# Substitutions in a minibinder against a C-CAP/cofactor C-like protein

The starting design, a 93-residue minibinder, was modeled against a C-CAP/cofactor C-like domain-containing protein from Rhodotorula, or possibly one domain of it. All structures and binding outcomes described here were computed, not measured.

Target sequence: MEEAPLVFVERWTAELRSLQQAVDGKTLDEKHIADKAATLRQELTARAGDIPASELARCERELKALQDTAAATRTAAAPKSKFSFKRSTPAASEAFSALYLSDLSDCVVLLPPLAQGSALLHNLQRCVLLLGAHQFRMHDSRDCLVALEASSNPIIERCRALVFAPYPRSLALPASDRRPLPPVQDFDDPFADPALHPPKHWRAASGEEEARLETAVRDVGGVGVQQEGPASWAEGLRALLPPA

Starting design: MDRAVAVAELRAVFPDSRTVELDDDDTVLELPVYTDGNSRRMAIKVAIDDDGRIEITLSFRQRGKESVIRIILSDREERERFIRFFAFVRPRR

Folding the sequences together gives this model.
Amino acid sequence: MEEAPLVFVERWTAELRSLQQAVDGKTLDEKHIADKAATLRQELTARAGDIPASELARCERELKALQDTAAATRTAAAPKSKFSFKRSTPAASEAFSALYLSDLSDCVVLLPPLAQGSALLHNLQRCVLLLGAHQFRMHDSRDCLVALEASSNPIIERCRALVFAPYPRSLALPASDRRPLPPVQDFDDPFADPALHPPKHWRAASGEEEARLETAVRDVGGVGVQQEGPASWAEGLRALLPPA
Amino acid sequence: MDRAVAVAELRAVFPDSRTVELDDDDTVLELPVYTDGNSRRMAIKVAIDDDGRIEITLSFRQRGKESVIRIILSDREERERFIRFFAFVRPRR
Repeated sequence: MEEAPLVFVERWTAELRSLQQAVDGKTLDEKHIADKAATLRQELTARAGDIPASELARCERELKALQDTAAATRTAAAPKSKFSFKRSTPAASEAFSALYLSDLSDCVVLLPPLAQGSALLHNLQRCVLLLGAHQFRMHDSRDCLVALEASSNPIIERCRALVFAPYPRSLALPASDRRPLPPVQDFDDPFADPALHPPKHWRAASGEEEARLETAVRDVGGVGVQQEGPASWAEGLRALLPPA
Repeated sequence: MDRAVAVAELRAVFPDSRTVELDDDDTVLELPVYTDGNSRRMAIKVAIDDDGRIEITLSFRQRGKESVIRIILSDREERERFIRFFAFVRPRR
């Protein structure tokens, strides 16, 4: 028999508070902080189904607060030995590249696809996102258009009103076998059968929307890193979103 | 490819960048980026480690939260693609 739910919550909370003290006192390096935080998240996720909802919500808030504090400390403090996307790194080649997007509203994000690696998107609203990775996960997001290249089934959870399109051909590297976007897996619609009804929280872009996407990005070629201000391609992409 | 070459490539794309060296393992480039109309600032930080991995972090505040795009590139070919092509537009408000 596993630990009782409230005993687990008490132990987990004590470990979080200990980690918070180490963050505040700078007694652990960022790798150890990230490893411990990942362990706490994994444990919380594994027990989420059998702890009280109010305790789960508290634990999630406190873990997020710790992670935000650690990120803010990195941003404010200039000296550090390493940026902490290091996770006890063995010499594995296949998971080195990654994309993380969090807390974006009304943005256009245009990135080259990663051939290997993963993308994790969290808390996005009314964004147009052009990106790709081997694995794709999107959480807590709504009203976005995602022009995606992915090798595995894209995974969404707590999302709604998403539109998925293929990554534009005009931005893709020279031709190879093109594969259709794998089926989207929606953890809030796990028994969905497209033969019976359209998906509840996402849809595929229409051919017209794909054509407009291609037109909007044709002028992007040769654009350098990060542009500020109005660009005609960005306005064309924003126009693909539903009116607010 | 070593860190010095990666830094030089990124400086060619970001001519206004400043190097903030944290230690021998990382090189950090920091770019002052403006958002007009909202008086918000976007920080672009690039960390480059001894293995030539690049972490690009774009951050700015939006609706009381910190908006973050983090890109980690471990492949030399991917790094070249990103140096040639990387675009982001945020609201002008």

Binder strand 5 paired through V68, R70 and I72 with the backbone of target S102, Y100 and A98, and strand 6 through A87 and V89 with target L110 and V108. Between them, helix 2 set F82 and F85 against a hydrophobic patch around target P112. Below, residues belong to the binder unless marked as the target's, and the parent is the best design so far.

## Round 1: V33->Y + K65->R

As a result of V33->Y + K65->R, predicted affinity was gained, and the variant became the parent. Position 33, in strand 2, made no stable contact before or after, and arginine in strand 5 only grazed target D103 and N123, as lysine had. The pose shifted, but these contacts did not explain the gain.

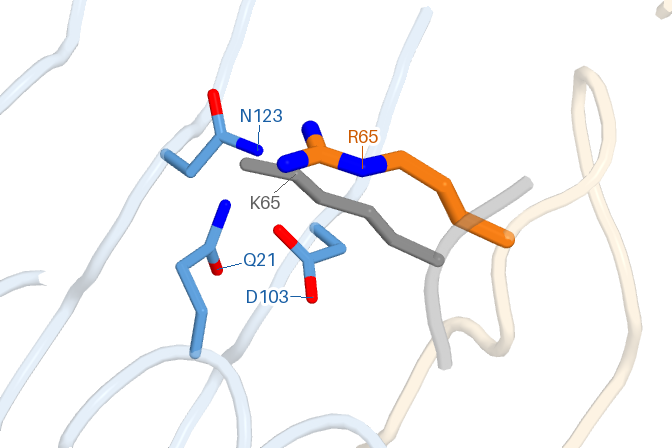
K65->R near target Q21, D103 and N123, with the old side chain gray, the new one orange and target residues blue. Dashes in these pictures mark polar contacts in a single prediction; the text counts only contacts that most of the models share.

## Round 2: F82->E + P91->S

In the F82->E + P91->S variant, predicted recognition of the target was poorer, and the parent was kept. F82 had rested on target L111, P112 and L114, whereas glutamate scarcely reached target P112. Loop residue S91 gained a backbone hydrogen bond with target D106, but placing a charge beside the hydrophobic patch plausibly cost more.

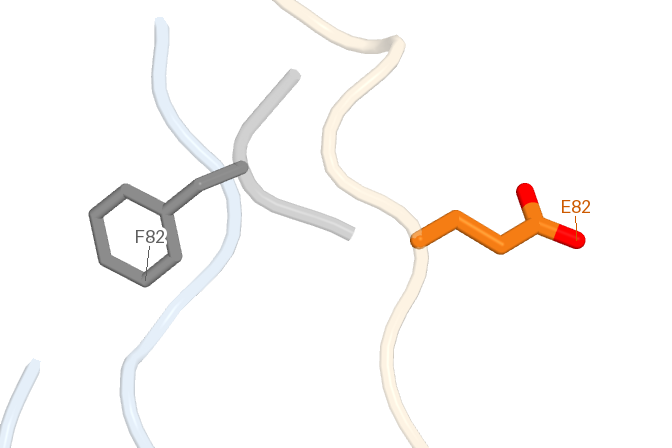
F82->E, with the old binder overlaid on the new pose and no target residue near enough to draw.

## Round 3: D51->E + L73->P

When D51->E + L73->P was modeled, the complex was about as stable as before, and the parent stood. Loop position 51, previously free, now approached the like charge of target D68. Position 73 in strand 5 was marginal as leucine or proline, perhaps explaining the tolerance.

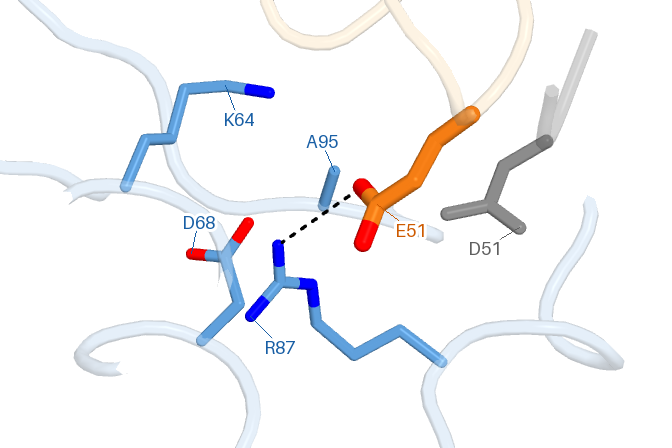
D51->E with target K64, D68, R87 and A95.

## Round 4: M1->W + Q62->S

The predicted effect of M1->W + Q62->S was unfavorable for binding, and neither was kept. Position 1 stayed off the interface. In strand 4, Q62 had lain against target S105 and hydrogen-bonded to its backbone. Serine hardly touched it and may have been too short to cover this loop.

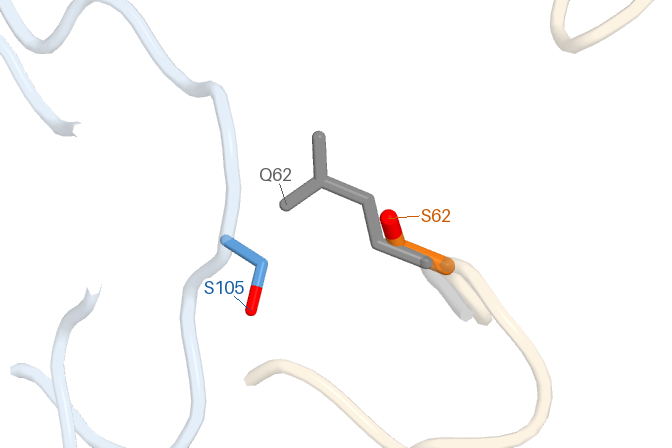
Q62->S with target S105, the old binder overlaid on the new pose.

## Round 5: D23->Q + Q62->Y

According to the model, D23->Q + Q62->Y likely had little effect on binding, so the parent remained. Loop position 23 made no lasting contact. Tyrosine also lost the hydrogen bond to target S105, but R65 formed one to that residue, possibly compensating.

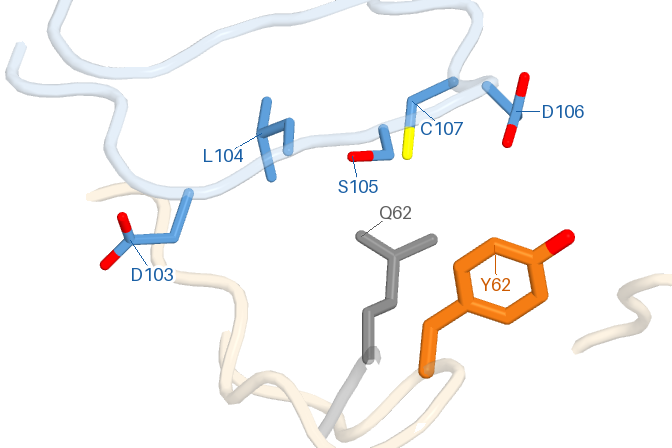
Q62->Y with target D103 through C107.

## Round 6: R65->K + R90->V

As a result of R65->K + R90->V, computed affinity rose, and both were carried forward. Position 65 stayed peripheral. In strand 6, R90 had contacted target V108, W233 and R238, whereas valine paired backbones with target Q226. The pose shifted, bringing V13 and F14 onto target V223 through V225. Valine's preference for strands may have encouraged this arrangement, although it was not tested alone.

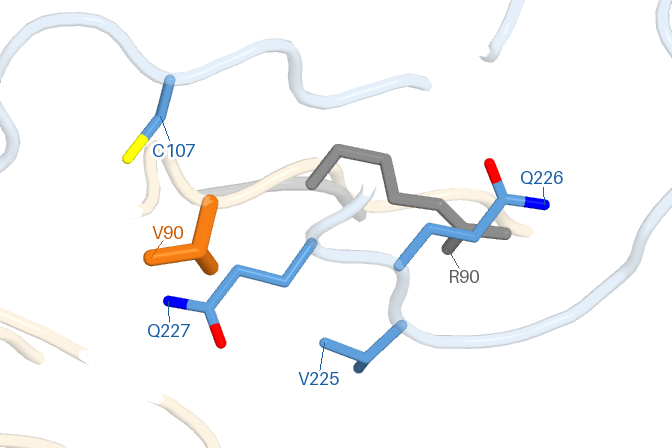
R90->V with target C107, V225, Q226 and Q227, the old binder overlaid on the new pose.

## Round 7: R63->K + S67->N

In the R63->K + S67->N variant, modeled recognition was poorer, and the pair was dropped. Lysine preserved the loop's salt bridge with target D106. In strand 5, asparagine touched target D103 without serine's hydrogen bond to its backbone, a possible source of the loss.

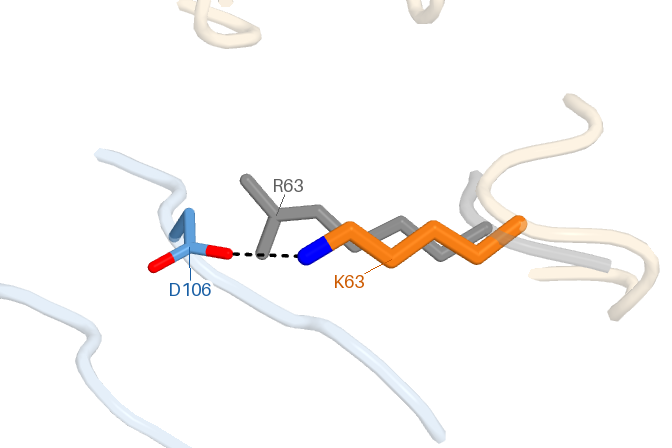
R63->K with target D106, the old binder overlaid on the new pose.

## Round 8: L58->R + R92->A

When L58->R + R92->A was modeled, the complex's stability was essentially unaffected, and the parent stayed. Position 58 in strand 4 lost a faint contact with target V225, and tail position 92 left target Q227. New packing in the shifted pose, including F82 on target L114, may have offset this.

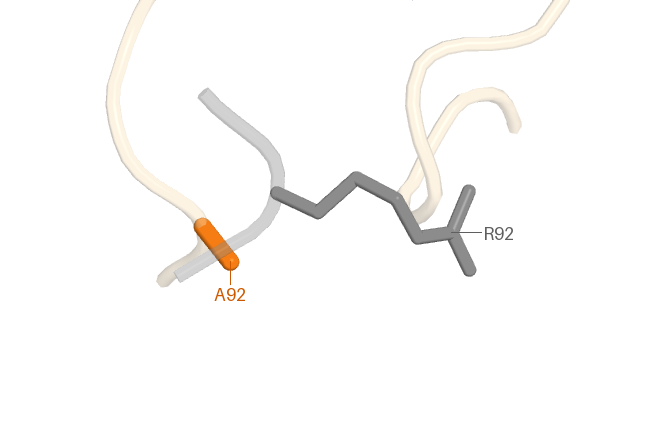
R92->A, with the old binder overlaid on the new pose and no target residue near enough to draw.

## Round 9: Y33->I + Q62->N

The computed effect of Y33->I + Q62->N was neutral for binding, and neither was adopted. Y33 by now lay against target Q227; isoleucine kept that contact and added target V225. Asparagine retained the hydrogen bond to target S105, suggesting that a shorter amide could serve.

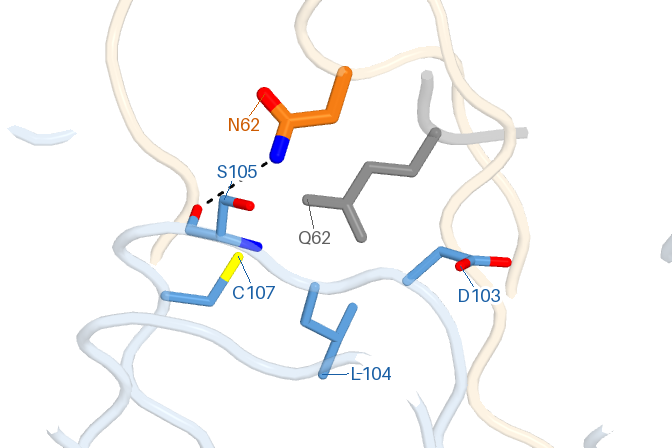
Q62->N with target D103, L104, S105 and C107.

## Round 10: G64->K + R92->K

From the model, G64->K + R92->K likely left binding unchanged, and the parent was retained. Loop position 64 had no steady partner either way, while position 92 exchanged packing on target Q227 for target E228, apparently an even trade.

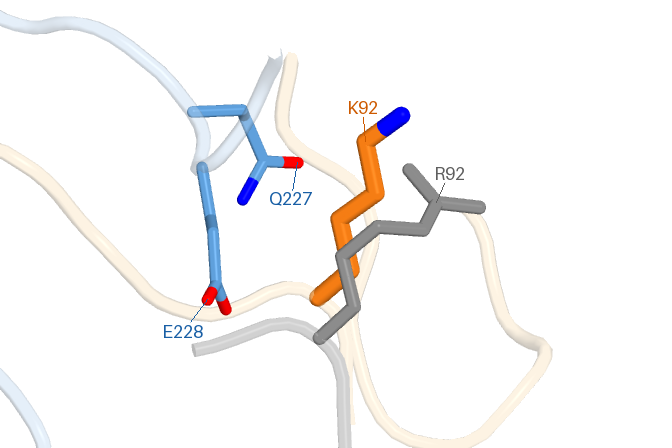
R92->K with target Q227 and E228.

## Round 11: K65->R + A87->R

With K65->R + A87->R, predicted affinity was gained, giving a new parent. R87 kept alanine's backbone pairing with target L110 and contact with target W233. It also extended along target V220, G222 and V223 and hydrogen-bonded to the backbone of target G221, a site seemingly suited to a long aliphatic stem with a polar tip. Previously peripheral, position 65 now leaned on target D103 and hydrogen-bonded to target S105, so either substitution could have contributed.

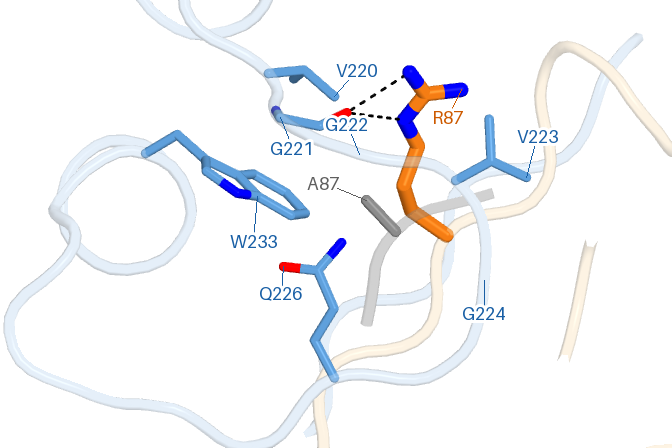
A87->R with target V220 through G224, Q226 and W233.

## Round 12: F14->L + V68->T

In the F14->L + V68->T variant, predicted recognition was better, and both entered the parent. Loop residue L14 touched target G224 and V225, where phenylalanine had touched only the latter. Threonine, branched and strand-favoring like valine, preserved the pairing with target S102. Leucine may have fitted more closely, but the contributions were not separated.

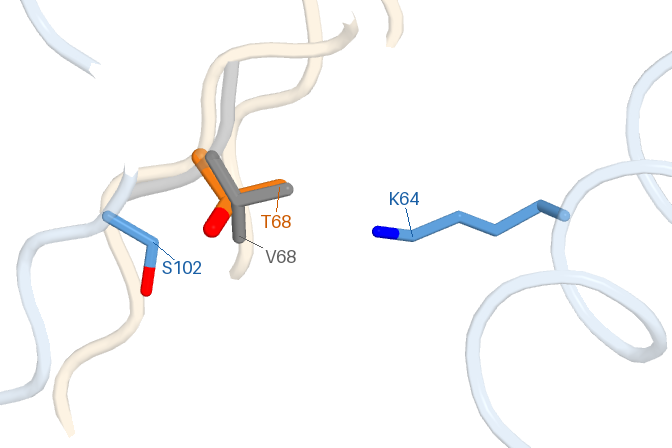
V68->T with target K64 and S102, the old binder overlaid on the new pose.

## Round 13: F88->Y + V90->Q

When F88->Y + V90->Q was modeled, the complex was greatly destabilized, and the parent was kept. F88 had nestled among target V109, L111 and V225 and paired with the backbone of target G224 and Q226, while V90 also paired with target Q226. In the shifted pose, Y88 merely brushed target W233 and Q90 had no stable contact. Added polarity probably disrupted strand 6 at this hydrophobic site.

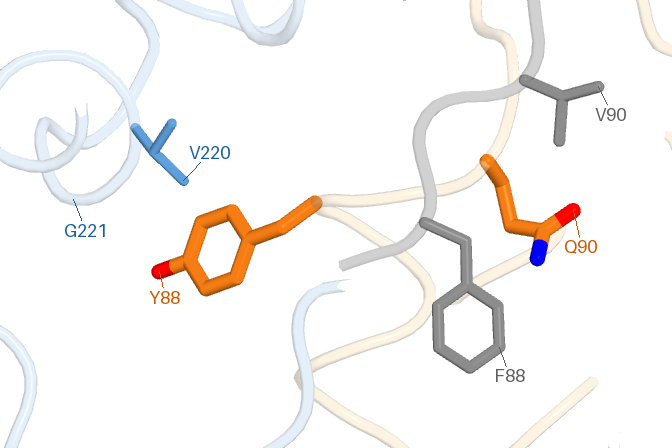
F88->Y + V90->Q with target V220 and G221, the old binder overlaid on the new pose.

## Round 14: L14->F + R40->N

The modeled effect of L14->F + R40->N was unfavorable for binding, and both were discarded. Phenylalanine still touched target G224 and V225, and position 40 in strand 3 remained off the interface, so the local contacts offered no explanation. Elsewhere, F85 lost packing on target L110, L111 and L171. The result agreed with round 12 in suggesting a preference for leucine.

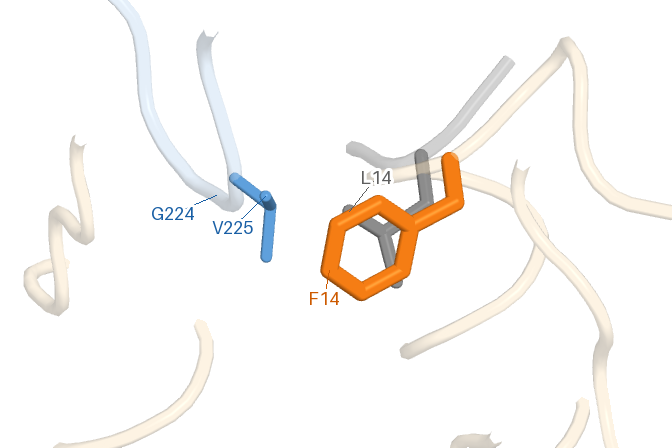
L14->F with target G224 and V225.

## Round 15: V13->L + R87->M

According to the model, V13->L + R87->M likely diminished binding, and the parent stood. Position 13 in helix 1 stayed on target V223. Methionine reproduced much of arginine's packing but lost target V220 and the hydrogen bond to target G221, suggesting that the polar tip mattered.

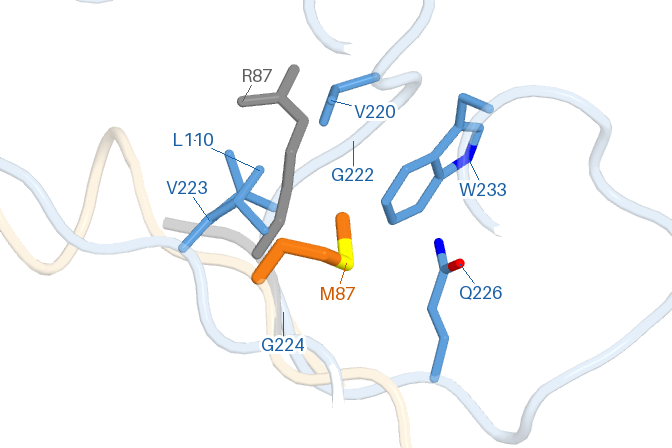
R87->M with target L110, V220, G222 through G224, Q226 and W233.

## Round 16: S74->G + P91->I

As a result of S74->G + P91->I, predicted affinity fell, and neither was kept. Glycine largely gave up serine's packing on target A95 through S97. Isoleucine stayed on target D106 but exchanged proline's contacts with target C107 and Q227 for target V108 and R238. Both substitutions may also have loosened their loops.

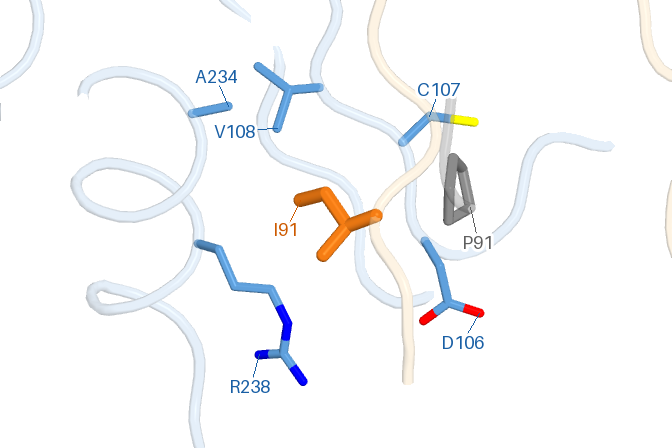
P91->I with target D106, C107, V108, A234 and R238, the old binder overlaid on the new pose.

## The final design and the target's preferences

The best design was that of round 12, carrying F14->L + V33->Y + K65->R + V68->T + A87->R + R90->V. It was predicted to bind far better than the start, with a confidently modeled interface.

Final design: MDRAVAVAELRAVLPDSRTVELDDDDTVLELPYYTDGNSRRMAIKVAIDDDGRIEITLSFRQRGRESTIRIILSDREERERFIRFFRFVVPRR

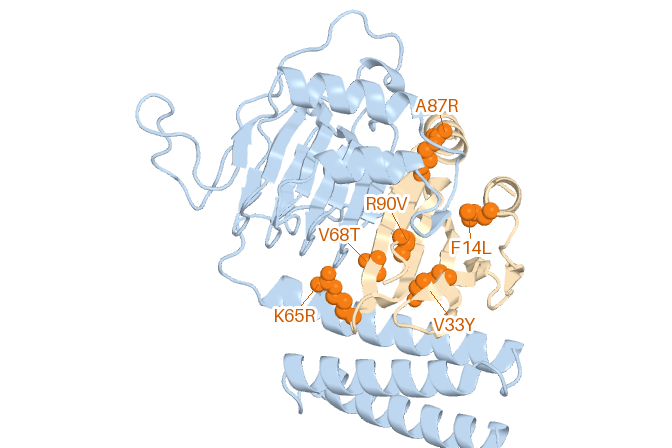
The final complex, with the target pale blue, the binder pale orange and side chains differing from the start as orange spheres.

The predictions favored a binder that paired strand 5 with target A98 through S102 and set strand 6 between target V108 through L110 and target G224 through Q226. Strand 6 did best with a long hydrogen-bond donor at 87, phenylalanine at 88 and valine at 90. Hydrophobic F82 and F85 covered the patch around target L111, L14 lay against target V225, and polar Q62, R65 and S67 hydrogen-bonded to the target D103 through S105 loop.

Because substitutions came in pairs, these individual preferences remained inferences. Position 92 appeared tolerant. The predictions disfavored variants with a charge at 82, serine at 62, asparagine at 67, methionine at 87, glycine at 74 or a replacement for P91, and above all the one with more polar side chains at both 88 and 90.